The target is a YbgC/FadM family acyl-CoA thioesterase from Actinomycetota.

Target sequence: MPDPSTSPSDFAFSHRIRVRFSETDAMGIVHHSRYLPYLEEARVAYLRHIGHPYSSLRDDGVDYAVLEAHVKYLKPLRFDDVVTVHLMVSAASRASFSMSYLLTVDDRVHATARTMHGCVNAEGRPIRMPRWLLEMAPRPD

Starting binder sequence: DDDDDDDFPMEESLYLRGRLVRISFEYNGHEFRVDLDGNVVRAYADGEEREELDFNADAFPSSAEVWERLEQIGFDFMRAYQ

Computed backbone of the complex, before any changes:
């Protein structure tokens, strides 16, 4: 997949996260595996923002399982940075959807990321993607 | 009723993968990838398997400990390419 955009205006939503000390190594730099929880927090906030909170999906027996994740690290994140996680649904089909992310600090690009998700039921079996999510993906023009 | 899933393109792989199957990251021009096949975790640096980093996720009593192991592998990888 191509790298996500590095222009904040290309993204549908943003969420701010302050880096905590426990997320950093002895040099004050965020451990690379900690980026994935930042993406998740932003994704949860986005679902709430658009009126499809994760809690409602769980009540309906639906989960969006992360199948794949990719992070490109450009500049380190440090203790006490305020990270803006920009995100959008970049593609969607009946079977899966993908999200793109741009992480900035003071409008500087620090990382890009993408995730791919499957829609599963309470038993973990694949189900069809809901129509509202399919409509969130950009239409080709 | 008719089968309306005649073109469910990911059905086999999605049925077999209701869970995380790949994490990758790119740092300083190098790519590190971890593939999860069931509970077997395989690590690749720039497309080459680093068998000494492979592990079985079942050896860990919780998902948090699996994530700590992945964190350490990622940290060691980035230290190697500083």
């Amino acid at each position: 997949m191509p790298d996500p955009s590095t222009s904040p205006s290309d993204f549908a939503f943003s969420h701010r996260i302050r880096v905590r000390f426990s997320e950093t190594d002895a040099m004050g730099i965020v451990h690379h595996s900690r980026y994935l929880p930042y993406l998740e927090e932003a994704r949860v906030a986005y679902l709430r923002h658009i009126g499809h909170p994760y809690s409602s999906l769980r009540d309906d027996g639906v989960d969006y399982a992360v199948l794949e994740a990719h992070v490109k690290y450009l500049k380190p994140l440090r203790f006490d940075d305020v990270v803006t996680v920009h995100l959008m649904v970049s593609a969607a089909s009946r079977a899966s959807f993908s999200m793109s992310y741009l992480l900035t600090v003071d409008d500087r690009v620090h990382a890009t990321a993408r995730t791919m998700h499957g829609c599963v039921n309470a038993e973990g079996r694949p189900i069809r993607m809901p129509r509202w999510l399919l409509e969130m993906a950009p239409r080709p023009d | 009723d008719d089968d309306d899933d005649d073109d469910f393109p990911m059905e086999e792989s999605l049925y077999l993968r209701g869970r995380l199957v790949r994490i990758s990251f790119e740092y300083n021009g190098h790519e590190f990838r971890v593939d999860l096949d069931g509970n077997v975790v395989r690590a690749y640096a720039d497309g080459e398997e680093r068998e000494e980093l492979d592990f079985n996720a079942d050896a860990f009593p919780s998902s948090a400990e699996v994530w700590e192991r992945l964190e350490q592998i990622g940290f060691d990888f980035m230290r190697a390419y500083q």

All structures and binding changes here are computed predictions, not measurements.

## Mutant 1: Leu20Asn and Glu26Thr

The binder's Leu20, in a loop, rests against target Val66. Its Glu26, in the first strand, forms backbone hydrogen bonds with target Val71 and Tyr73 and lies against Lys72. The pair of replacements is predicted to reduce affinity. The mutant has no reliable pose, so neither new side chain can be assigned contacts, and the starting binder remains the working design.

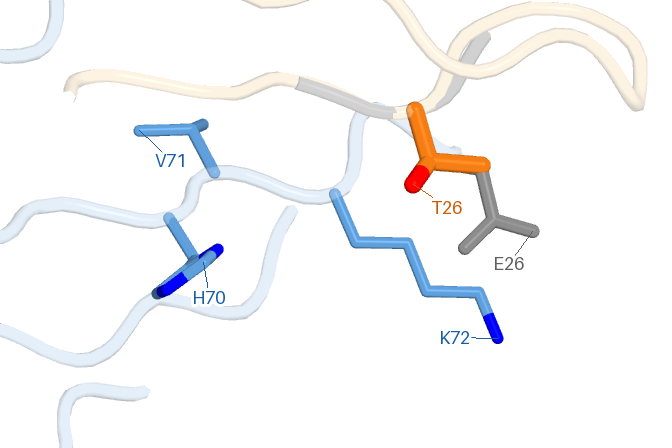
Glu26Thr beside target His70, Val71 and Lys72, with the old side chain gray, the new one orange and target residues blue. Each close-up shows one of several predicted models, with close polar atoms joined by dashes; the text goes by what most predictions agree on, which may be fewer bonds.

## Mutant 2: Leu14Ile and Glu26Arg

Leu14, in the binder's first helix, has no lasting target contact, while Glu26 lies against target Lys72. Once both are replaced, the binder is expected to grip far more loosely than the working design. Again the pose is uncertain. Arginine would put a positive charge beside Lys72, a plausible cost, but Leu14Ile may also contribute.

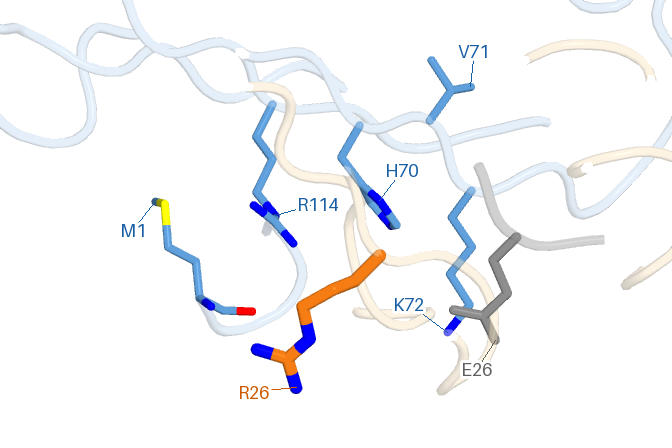
Glu26Arg, overlaid on the earlier pose, with target Met1, His70, Val71, Lys72 and Arg114.

## Mutant 3: Asp6Glu and Asp58Glu

Both aspartates sit in binder loops, without steady target contacts. In this mutant, the predicted interaction is strengthened. Each glutamate keeps the negative charge and adds a methylene group. The pose shifts, but neither settles against the target, so their contacts do not explain the gain. Both are carried into the working design.

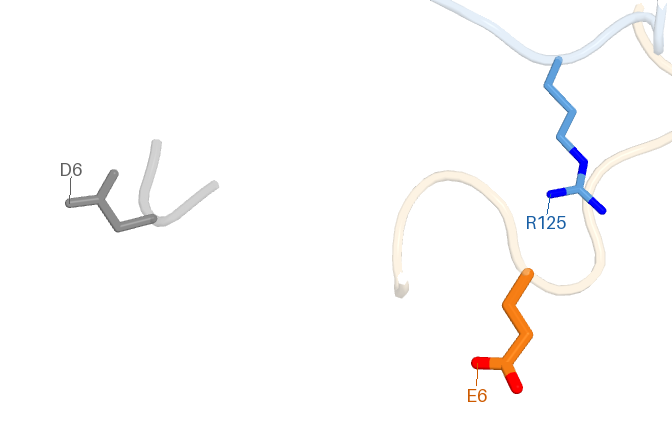
Asp6Glu near target Arg125, with the old binder overlaid on the new pose.

## Mutant 4: Asp7Glu

Asp7, in the binder's acidic N-terminal loop, also has no steady partner. Following its replacement, the modelled complex is more stable. Glu7 stays free as well, but the binder shifts: its Glu26 now meets target His70, its Trp67 meets Glu68, and its Phe75 meets Leu36. The benefit may come indirectly from this closer fit. Glu7 joins the working design.

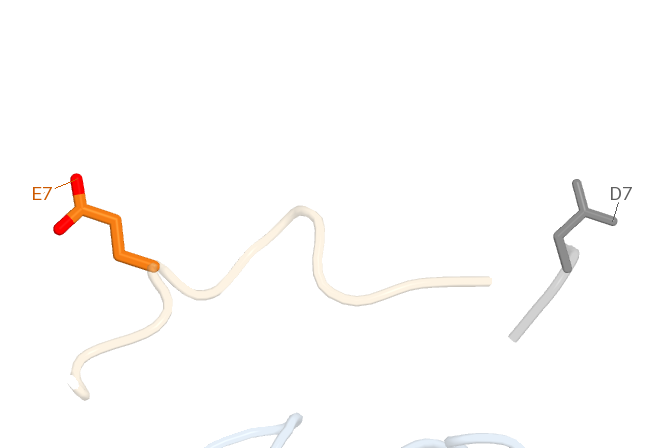
Asp7Glu, with the old binder overlaid on the new pose and no target residue close enough to draw.

## Mutant 5: Leu20Phe

In the current pose, the binder's Leu20 only grazes target Leu67. With phenylalanine here, predicted binding comes out weaker than for the working design. The ring brushes target Leu67 and Glu68, apparently adding bulk without useful packing. Leu20 stays.

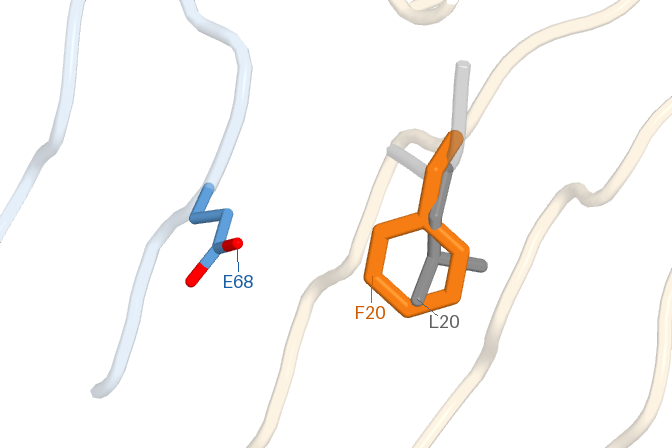
Leu20Phe beside target Glu68.

## Mutant 6: Glu7Phe and Glu26Asp

The binder's Glu7 has no steady contact. Besides its backbone bonds, Glu26 now lies against target His70 and Lys72 and forms a salt bridge with the lysine. Following these replacements, the complex shows greatly impaired binding in the prediction.

Phe7 rests on target Arg128. Asp26 keeps the backbone bonds and gains a hydrogen bond to His70, but loses the salt bridge and sits near the like charge of target Asp3. The pose shifts, separating binder Val21 from target Leu67 and Phe75 from Leu36. The shorter acid may fit poorly, although this pair cannot separate the two effects.

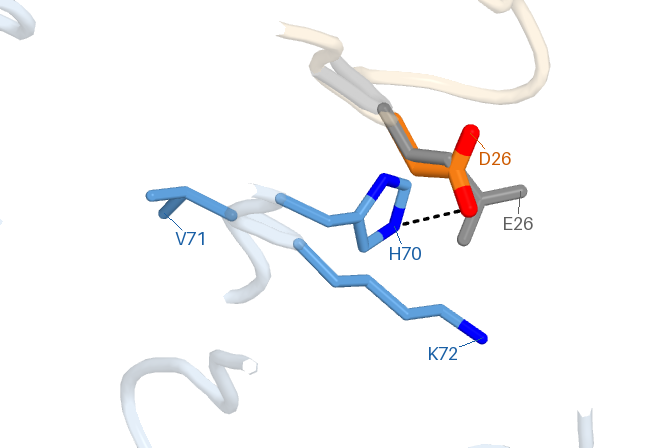
Glu26Asp with target His70, Val71 and Lys72.

## Mutant 7: Phe25Met and Ser63Val

Phe25, in the binder's first strand, leans on target Tyr73. Ser63, in the second helix, just brushes target Ala65. Together the replacements are predicted to be strongly affinity-reducing. Met25 and Val63 keep those same partners, while binder Phe8 gains contact with target Ile127 and Tyr15 with Val120. These contacts do not account for the loss, and neither replacement is kept.

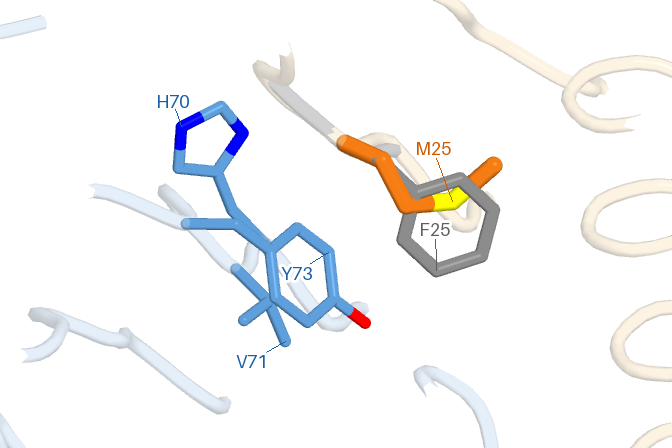
Phe25Met with target His70, Val71 and Tyr73.

## Mutant 8: Glu26Gln and Trp67Ala

The binder's Glu26 makes the salt bridge to target Lys72, and Trp67, in the second helix, covers target Val66 through Ala69. Once both are replaced, the binder is expected to hold the target much more loosely than the working design. No dependable pose emerges. Glutamine removes a charge and alanine removes a broad aromatic surface, so either or both could be responsible.

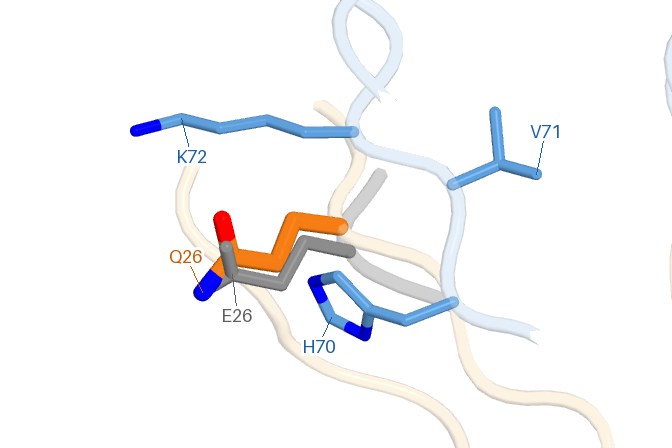
Glu26Gln with target His70, Val71 and Lys72.

## Mutant 9: Asp1Tyr and Asp2Glu

At the binder's N-terminus, Asp1 has no regular partner and Asp2 grazes target Arg94. In this mutant, the predicted interaction is greatly weakened. Both new residues lightly touch target Arg131, and binder Trp67 loses contact with target Glu68. A less acidic tail may suit the nearby arginines less well, but such faint contacts leave the size of the loss unexplained.

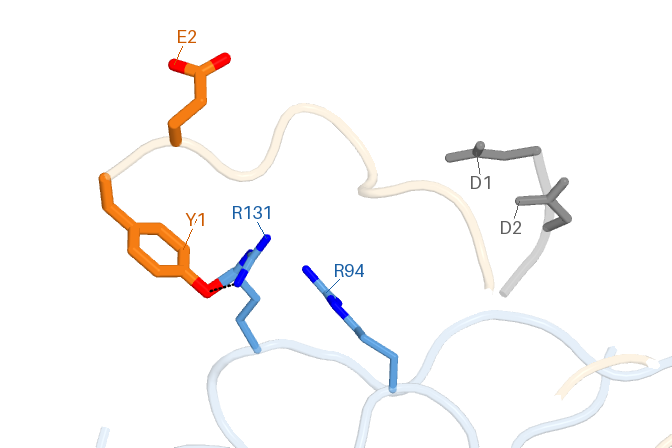
Asp1Tyr and Asp2Glu near target Arg94 and Arg131, with the old binder overlaid on the new pose.

## Mutant 10: Ser24Gly and Tyr27Phe

Both positions lie in the binder's first strand. Ser24 makes backbone hydrogen bonds with target Ala69 and Val71 and a further hydrogen bond to His70, while Tyr27 rests on target His32 and Tyr73. Following the replacements, the modelled complex is far less stable.

Phe27 keeps its packing and Gly24 its backbone bonds, but the bond to His70 passes to binder Glu31. As the pose shifts, the three contacts gained in mutant 4 disappear, though binder Trp67 picks up target Leu36. Glycine may loosen the strand, but the missing tyrosine hydroxyl could matter too.

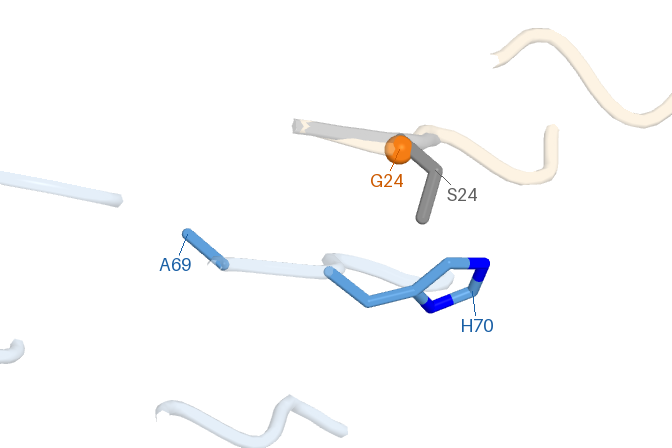
Ser24Gly beside target Ala69 and His70.

## Mutant 11: Phe25Tyr and Glu26Met

The binder's Phe25 lies against target Tyr73, and Glu26 against His70 and Lys72. With these replacements, computed binding comes out far weaker than for the working design. The mutant cannot be placed with confidence. Methionine cannot form a salt bridge, and tyrosine adds a hydroxyl that needs room and a partner; either might disturb the fit.

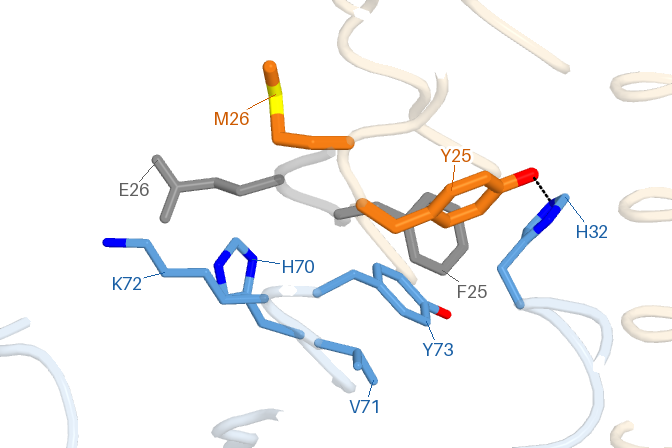
Phe25Tyr and Glu26Met with target His32, His70, Val71, Lys72 and Tyr73.

## Mutant 12: Glu7Phe

This replacement from mutant 6 now appears alone, at a binder position with no steady contact. Following it, the complex shows impaired predicted binding. Phe7 finds no lasting partner, and in the shifted pose binder Glu26 leaves target His70 while Tyr15 reaches Val120. Glutamate thus outperforms both aspartate and phenylalanine here, perhaps through its effect on the pose. The loss is smaller than in mutant 6, suggesting that Glu26Asp adds its own cost there.

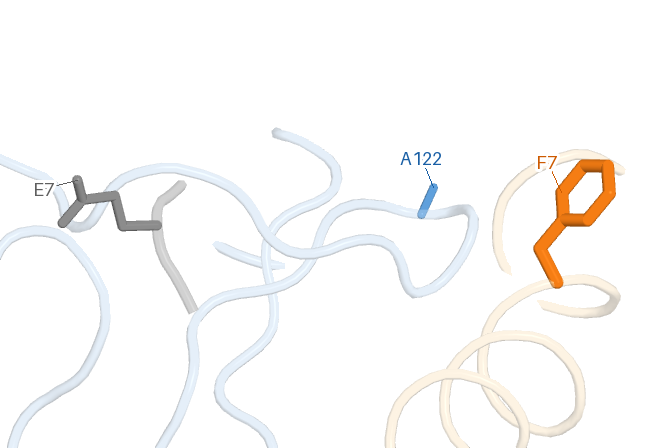
Glu7Phe near target Ala122, with the old binder overlaid on the new pose.

## Mutant 13: Val21Gln and Phe25Met

In the binder's first strand, Val21 packs against target Leu67 and Phe25 against Tyr73. The pair of replacements is predicted to enhance affinity. Both contacts survive, and Gln21 adds a hydrogen bond to the backbone of target Val66, which valine's side chain cannot make.

That bond is a plausible reason, although neither replacement is tested alone. Met25 also appears in mutant 7, so its presence ensures neither a gain nor a loss. Gln21 and Met25 enter the working design.

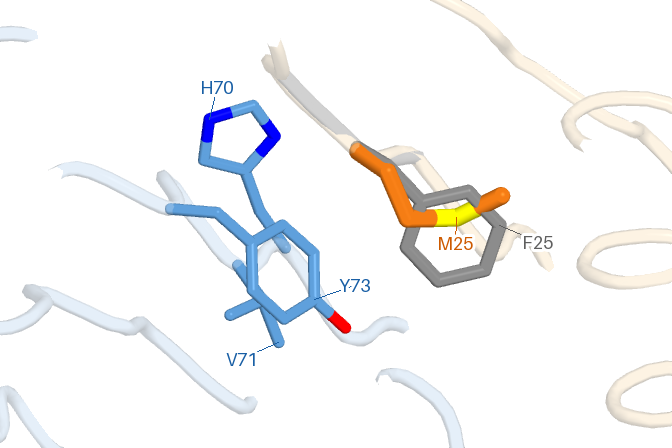
Phe25Met with target His70, Val71 and Tyr73.

## Mutant 14: Glu26Asp and Glu31Arg

In the updated working design, Glu26 keeps its backbone bonds and its packing against target His70 and Lys72, but lacks the salt bridge and lies near target Asp3. Glu31, in the binder's second strand, grazes His70. Once both are replaced, the expected grip is far looser.

Asp26 hydrogen-bonds to His70, and Arg31 approaches the like charge of target Arg114. The pose shifts: binder Gln21 trades its bond to target Val66 for a backbone bond with Leu67, and Trp67 leaves Leu67 and Glu68. Binder Leu16 and Leu20 reach target Ala95 and Val66, respectively, but this apparently does not compensate.

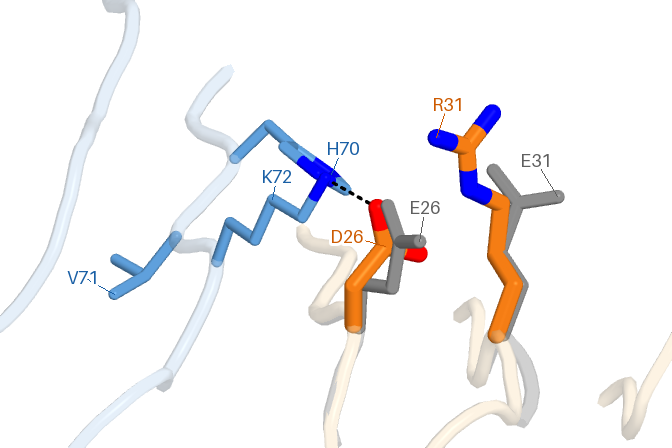
Glu26Asp with target His70, Val71 and Lys72.

## Mutant 15: Glu26Asp

Here only the binder's Glu26, lying against target His70 and Lys72, is replaced. In this mutant, the predicted interaction is greatly weakened. Asp26 again bonds to His70, and the pose again shifts, with the same exchange at Gln21 and the same losses at Trp67, which now touches target Leu36.

Shortening this side chain is therefore enough for a large predicted loss, even with its charge intact. Aspartate may draw the binder into a position that suits the rest of the interface less well. Glu26 stays.

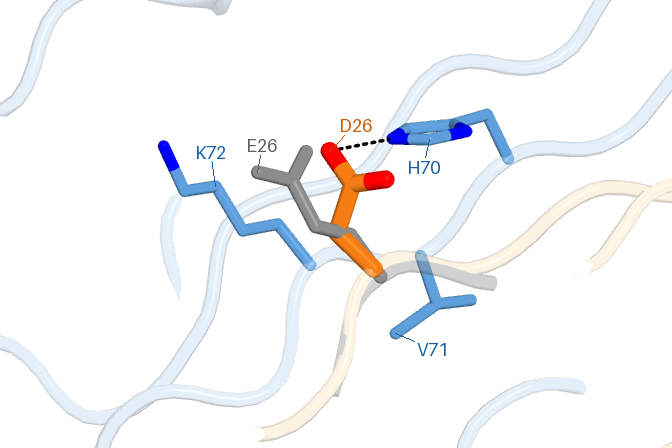
Glu26Asp alone, with target His70, Val71 and Lys72.

## Mutant 16: Tyr15Arg and Phe75Ser

Tyr15, in the binder's first helix, has no steady contact. Phe75, in the second, covers target His32, Ser33 and Leu36. Following these replacements, the modelled complex is much less stable.

Arg15 forms a salt bridge with target Glu68. Ser75 still touches His32 and Ser33 and bonds to the Ser33 backbone, but cannot reach Leu36. In the shifted pose, binder Gln21 loses its bond to target Val66, and Trp67 leaves Ala69. The new polar bonds may fail to repay the lost packing, though neither replacement is isolated.

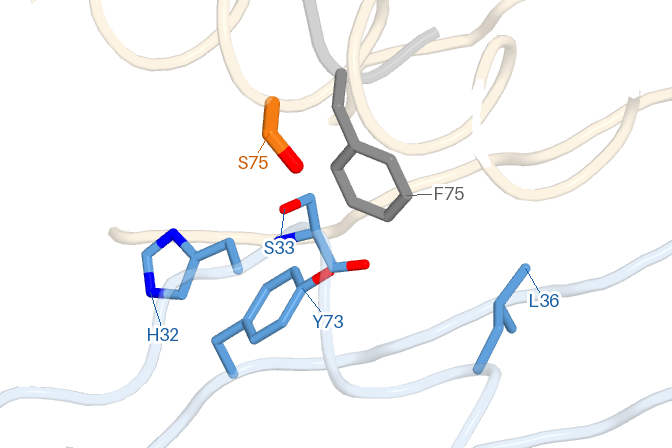
Phe75Ser with target His32, Ser33, Leu36 and Tyr73.

## What the predictions favor

The best design overall is mutant 13, carrying Asp6Glu, Asp7Glu, Val21Gln, Phe25Met and Asp58Glu. Its interface is modelled with confidence, and its predicted binding is far stronger than that of the starting binder.

Final binder sequence: DDDDDEEFPMEESLYLRGRLQRISMEYNGHEFRVDLDGNVVRAYADGEEREELDFNAEAFPSSAEVWERLEQIGFDFMRAYQ

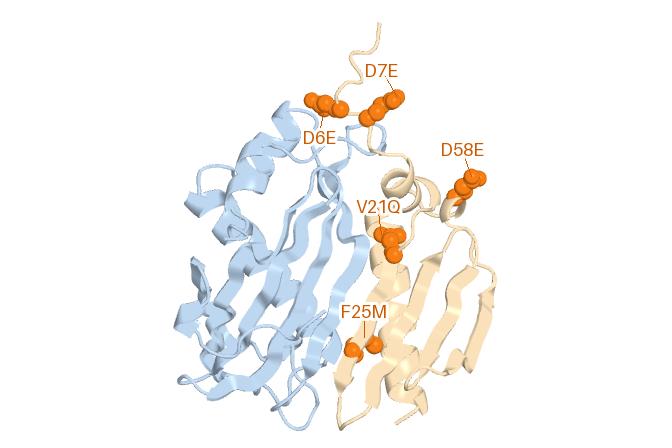
The final complex, with the target pale blue, the binder pale orange and side chains that differ from the start shown as orange spheres.

The predictions favor a binder strand paired with the target's strand from Leu67 to Tyr73, through the backbones of binder Arg22, Ser24 and Glu26. Along it, the best design uses Gln21 to bond to target Val66, a small polar Ser24 beside His70, and hydrophobic Met25 and aromatic Tyr27 against Tyr73. Position 26 favors glutamate: every mutant replacing it fares worse, though only aspartate is tested alone.

Large hydrophobic side chains complete the modelled interface. Binder Trp67 covers target Val66 through Ala69, Phe75 and Met78 rest on the helical patch around His32, and Phe8 meets Arg94, Ile127 and Arg128. Glutamate is favored at binder position 7, and at 6 and 58 as a pair, despite making no steady contacts.

The predictions argue against aspartate at binder position 26 and phenylalanine at 7 or 20. On the weaker evidence of paired replacements, they also discourage glycine at 24, a less acidic N-terminus, and small side chains in place of Trp67 or Phe75.